Q: The target is an SMI1/KNR4 family protein from Bacillota, with this sequence: MTYTEYLSKIKDSNINLERLNIVIGRKTNVPYSKGCYQENDIWYFYDVNERQDLVITKTGTEDEIFGYLYLITRALLKQYRS

The starting binder is an antibody Fv: VH: QVQLQESGPGLVKPSETLSLTCTVSGFLSSSDEWHWVRQAPGKGLEWLGVIASSGSSDYNTPFTSRLTISVDTSKNQFSLKLSSVTAADTAVYYCARETEDQDIHWGQGTLVTVSS VL: EIVLTQSPDFQSVTPKEKVTITCRASQSVGRNLHWYQQKPDQSPKLLIKHANQLQSGIPSRFSGSGSGTDFTLTINSLEAEDAATYYCQQDWDLRDTFGQGTKLEIK

What is the site like?

A: It is mostly helical, with basic K9, R74, K78 and R81 alongside Y68, Y70, L71 and A75. Target residues have no prefix, while H: and L: mark the binder's heavy and light chains, each numbered sequentially. Every structure and outcome here is computed, and none is measured.

Q: What does H:E33Q in CDR-H1 do?

A: The starting Fv, our incumbent, has no reliable placement on the target, so its contacts are unknown, including those of H:E33. Predicted affinity holds about level. Removing this charge leaves the placement unresolved, and the change is not kept.

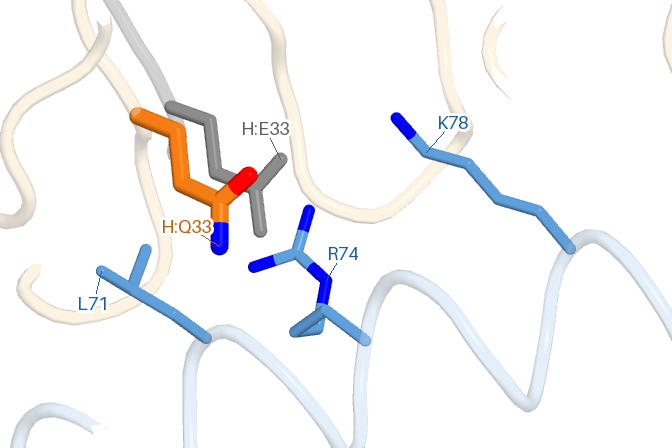
H:E33Q is shown with target L71, R74 and K78, the old side chain gray, the new one orange and the target's residues blue. These views use one predicted model apiece and draw its polar contacts as dashes; some don't hold up in repeat predictions, and the text doesn't count them.

Q: And H:S30T, which adds a methyl group in the same loop?

A: The modelled interface is about as good as before, so the incumbent stays. The threonine only grazes K9, perhaps too lightly to matter.

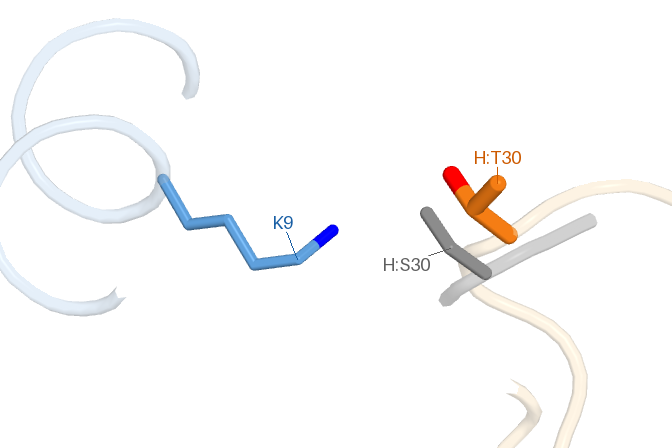
H:S30T is shown with target K9.

Q: What about L:L94F in CDR-L3?

A: It is predicted to impair binding and is dropped. No dependable pose emerges, though a rigid aromatic ring may be harder to accommodate here than leucine.

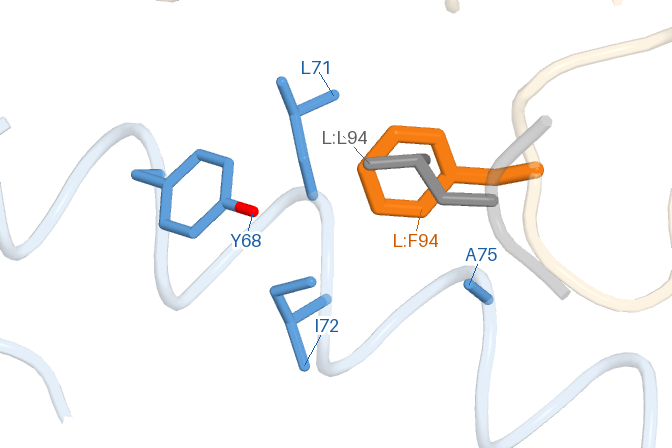
L:L94F appears with target Y68, L71, I72 and A75.

Q: Suppose L:R31N and L:N32R in CDR-L1 join L:W92Y in CDR-L3?

A: Predicted affinity hardly moves, and the incumbent remains. Shifting the arginine one place and shrinking the aromatic side chain leave the binding geometry uncertain.

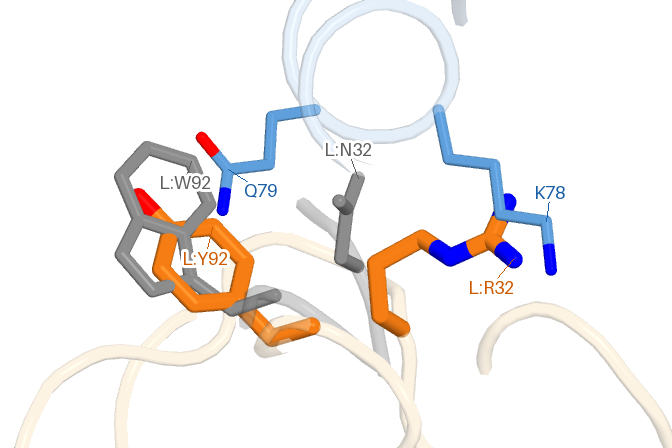
L:W92Y and L:N32R appear with target K78 and Q79.

Q: How does H:E33F fare, trading an acid for a ring?

A: It is computed to be roughly neutral and is not adopted. As with glutamine, the pose stays unsettled, suggesting that this charge is not what limits the starting Fv.

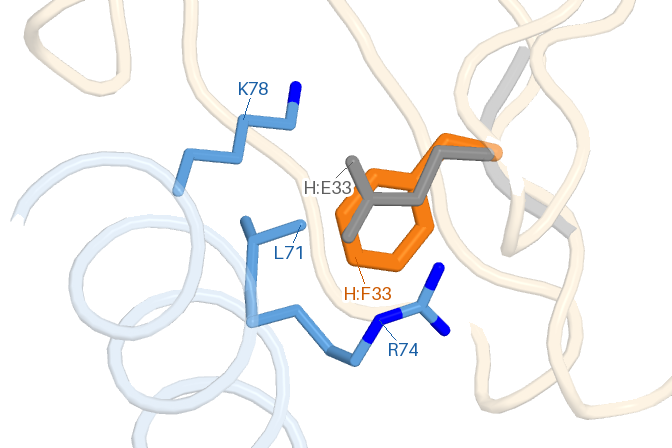
H:E33F is drawn with target L71, R74 and K78.

Q: What of H:S31D in CDR-H1, H:S56G in CDR-H2 and L:N32R together?

A: The modelled interface deteriorates, so the set is discarded. It adds two charges and loosens the backbone, but without trustworthy contacts no single change can be blamed.

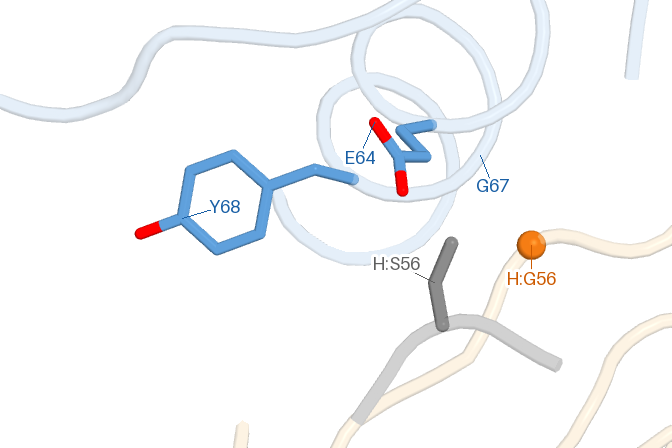
H:S56G is drawn with target E64, G67 and Y68.

Q: And H:Q102D in CDR-H3 with L:W92Y and L:L94F?

A: Predicted affinity falls, and the incumbent stands. The pose is unclear, but L:L94F is unfavorable alone and plausibly contributes.

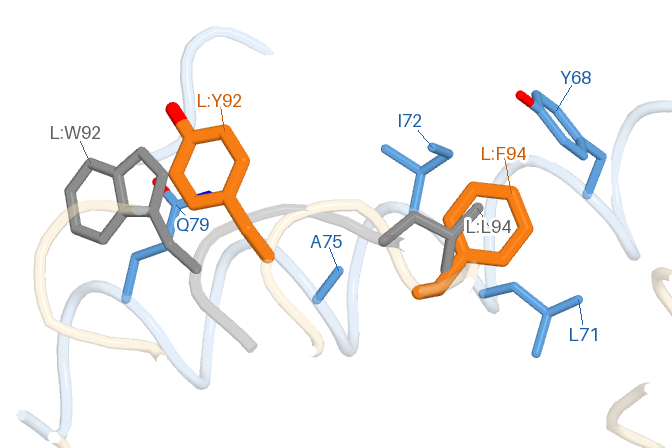
L:L94F and L:W92Y are shown with target Y68, L71, I72, A75 and Q79.

Q: What if H:Q102D and L:W92Y come with H:S54A in CDR-H2 instead?

A: Predicted binding is essentially unchanged, so none is kept. H:A54 rests against D63, H:D102 forms salt bridges with R74 and R81, and L:Y92 lies against Q79 with a backbone hydrogen bond. An acid suits those arginines, yet these contacts bring no clear gain.

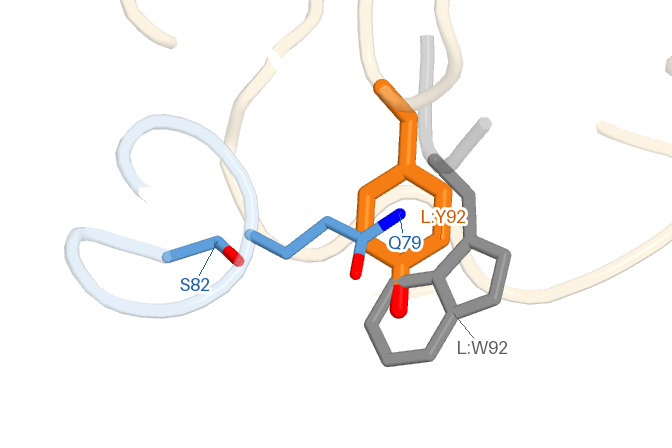
L:W92Y is shown with target Q79 and S82.

Q: How about H:S56M and H:S57Y in CDR-H2, plus L:W92L?

A: The combination is computed to be unfavorable and is set aside. Larger residues might crowd CDR-H2, or the tryptophan might be missed; the model is too uncertain to say.

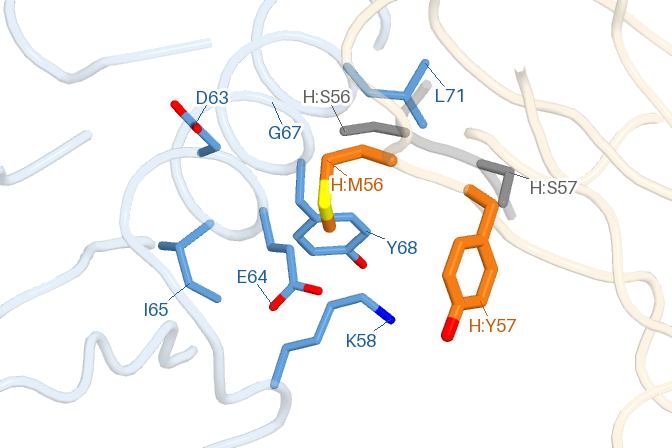
H:S56M and H:S57Y appear with target residues including E64, G67, Y68 and L71.

Q: What follows from H:A52F in CDR-H2, H:E100W in CDR-H3 and L:W92D?

A: They are predicted to impair binding and are rejected. The heavy chain gains aromatic bulk while the light chain loses it, but no reliable contacts explain the result.

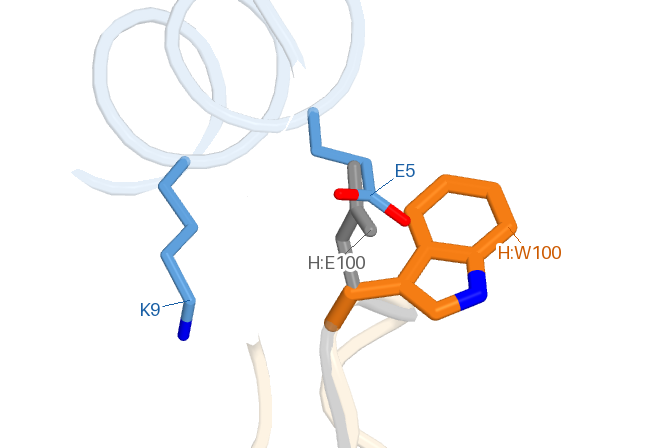
H:E100W appears with target E5 and K9, the old binder laid onto the new pose.

Q: And H:S30G, H:S56R and H:E100R, spanning the heavy-chain loops?

A: Predicted affinity falls, leaving the incumbent in place. The pose is undetermined, though added positive charge may suit this basic site poorly.

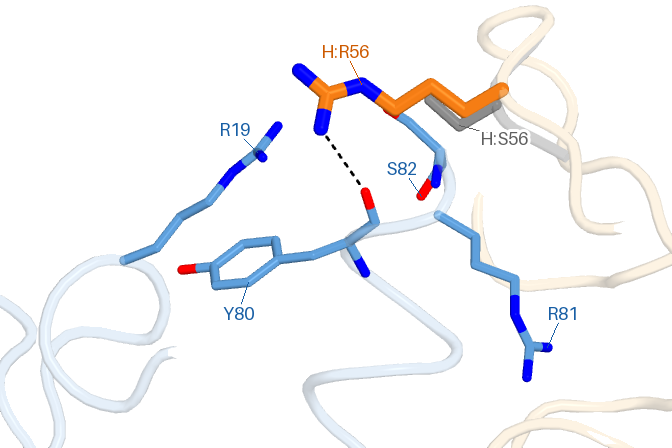
H:S56R appears with target R19, Y80, R81 and S82, the old binder overlaid on the new pose.

Q: What does H:A52R do alone?

A: The modelled interface deteriorates, so alanine stays. Arginine's length or charge may be unwelcome, although no firm placement distinguishes the two.

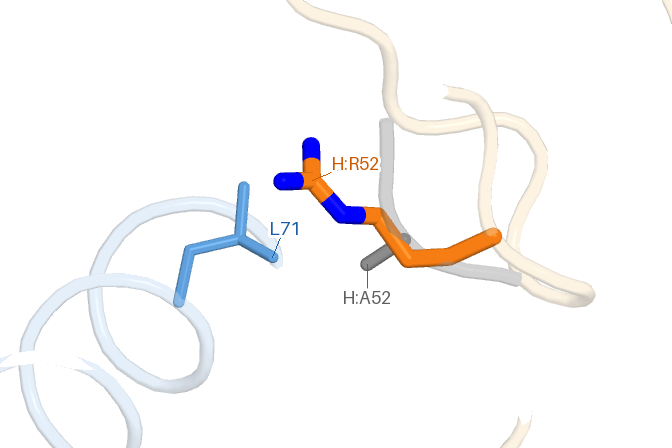
H:A52R is drawn with target L71.

Q: How do H:S56M and H:S57W fare with L:D91E in CDR-L3?

A: This design is computed to be unfavorable and goes no further. Its contacts are unresolved, but enlarging both serines again accompanies a loss, hinting at limited room.

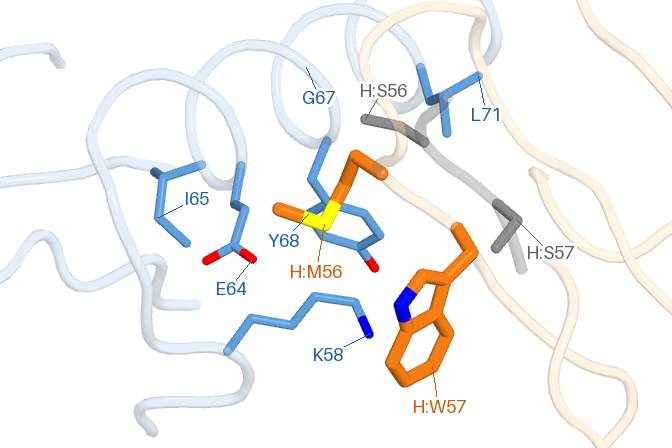
H:S56M and H:S57W are drawn with target residues including E64, G67, Y68 and L71.

Q: What about the polar changes H:S54T, H:S56N and L:N32D?

A: Together they are predicted to impair binding and are dropped. Each is chemically modest, and with no credible pose the cause remains open.

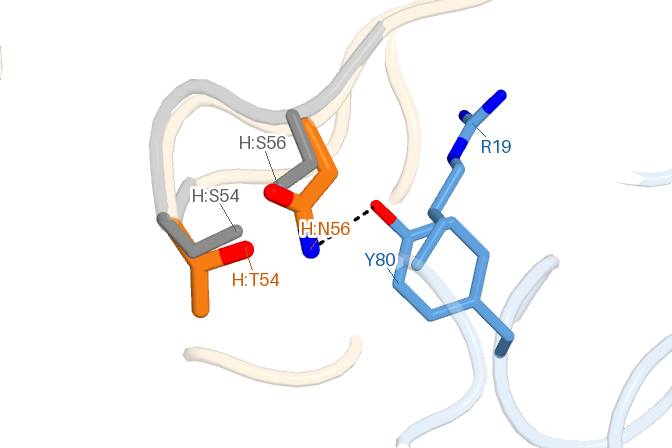
H:S56N and H:S54T appear with target R19 and Y80, the old binder laid onto the new pose.

Q: And L:N32Y by itself?

A: Predicted affinity falls, so asparagine is retained. This CDR-L1 position may prefer a compact amide to a ring, though no dependable contacts confirm that.

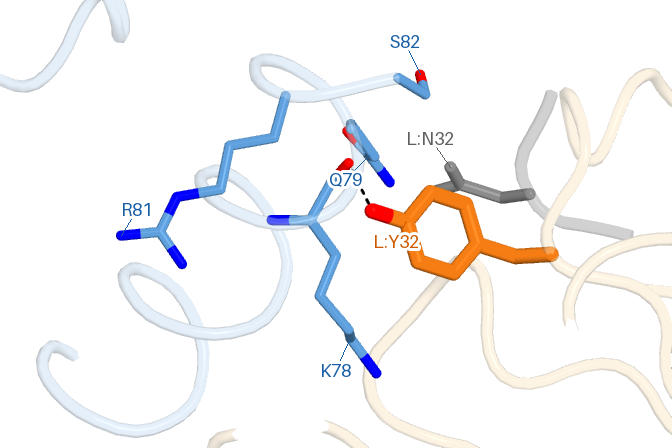
L:N32Y is shown with target K78, Q79, R81 and S82.

Q: What happens with H:E100L and H:D101E in CDR-H3, alongside L:N32D?

A: The modelled interface deteriorates, and the incumbent holds. Placement is again doubtful. Both designs containing L:N32D lose ground, but neither isolates it.

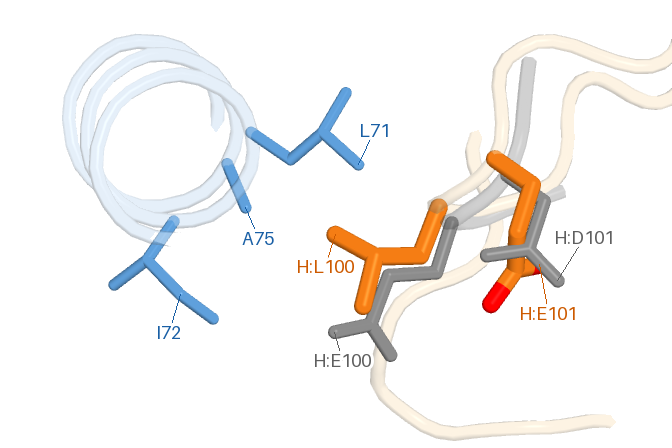
H:E100L and H:D101E appear with target L71, I72 and A75, the old binder overlaid on the new pose.

Q: What does H:S31D do on its own?

A: The original serine has no assignable contacts. With aspartate, predicted affinity rises, and this design becomes the incumbent. H:D31 forms a salt bridge with K9 and a backbone hydrogen bond with R74, so charge pairing probably helps anchor CDR-H1. The earlier loss with this change therefore seems to stem from adding H:S56G, L:N32R or both.

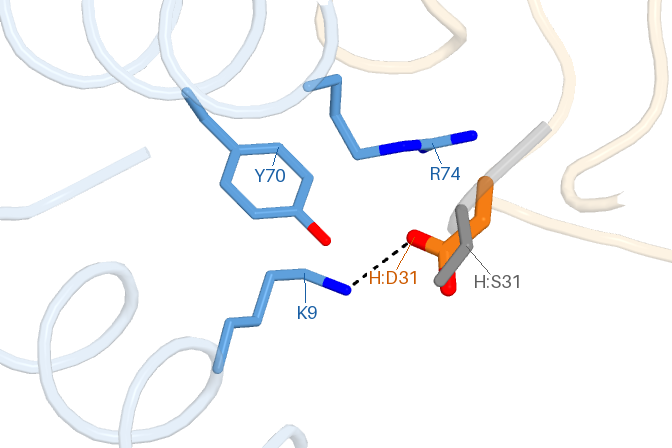
H:S31D is shown with target K9, Y70 and R74.

Q: On that background, what about H:A52N and H:D58E in CDR-H2, with L:D96Y in CDR-L3?

A: Beforehand, H:A52 just brushes L71, H:D58 leans on Y68, and L:D96 has no consistent target partner. The modelled interface improves greatly, and all three changes are carried forward.

H:N52 hydrogen-bonds to the G67 backbone and sits against L71, H:E58 hydrogen-bonds to Y68, and L:Y96 to K78. Elsewhere, H:S30 gains a hydrogen bond to K9, H:S56 settles against Y68, and H:E33 shifts from L71 to R74, while L:D91 loses its salt bridge with K78. The longer side chains plausibly reach polar partners that the shorter ones miss, but the credit belongs to the set.

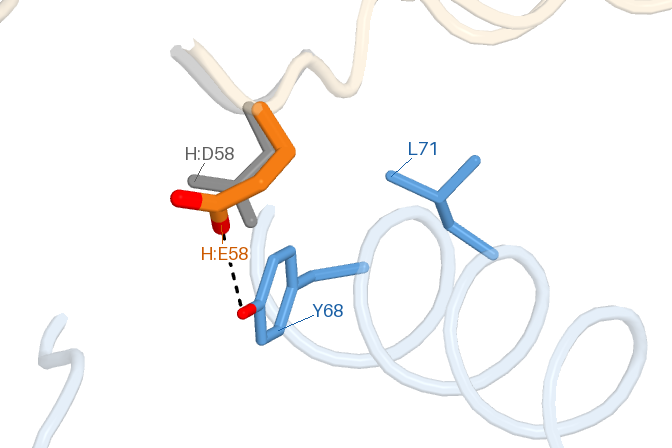
H:D58E is shown with target Y68 and L71.

Q: Which design is best overall?

A: The one carrying H:S31D, H:A52N, H:D58E and L:D96Y, with a confidently modelled interface and predicted binding far better than the start's. Its sequence is: VH: QVQLQESGPGLVKPSETLSLTCTVSGFLSSDDEWHWVRQAPGKGLEWLGVINSSGSSEYNTPFTSRLTISVDTSKNQFSLKLSSVTAADTAVYYCARETEDQDIHWGQGTLVTVSS VL: EIVLTQSPDFQSVTPKEKVTITCRASQSVGRNLHWYQQKPDQSPKLLIKHANQLQSGIPSRFSGSGSGTDFTLTINSLEAEDAATYYCQQDWDLRYTFGQGTKLEIK

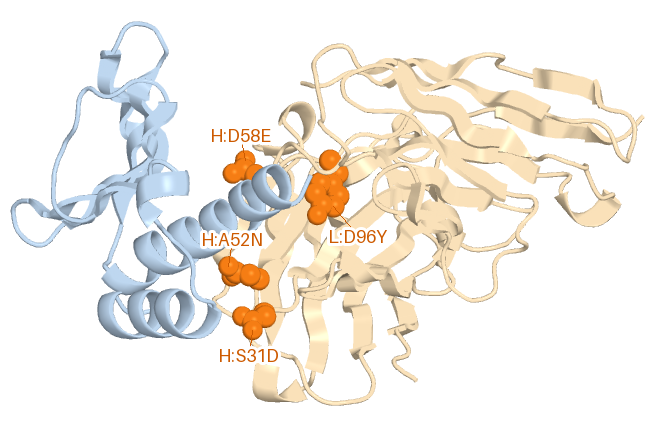
The whole final complex is shown with the target pale blue, the binder pale orange and side chains that differ from the start as orange spheres.

Q: What does this target want from a binder?

A: The predictions favor acids and hydrogen-bonding groups facing its basic residues. The clearest case is H:D31, which pairs with K9 and also bonds to Y70 and R74. K78 is held by salt bridges from H:E33 and H:E98 and a hydrogen bond from L:Y96, with L:N32 bonding to its backbone.

Around G67 and Y68, they favor polar side chains of suitable reach: asparagine at H:52, serine at H:56 and glutamate at H:58. Leucine at L:94 covers hydrophobic L71 and A75, while L:W92 meets Q79 and H:E100 contacts R74 and R81.

They disfavor H:A52R, L:L94F and L:N32Y, each unfavorable alone in the starting Fv. Replacing H:S56 or H:E100 also consistently accompanies a predicted loss, though only in combinations, so keeping those two is more tentative advice.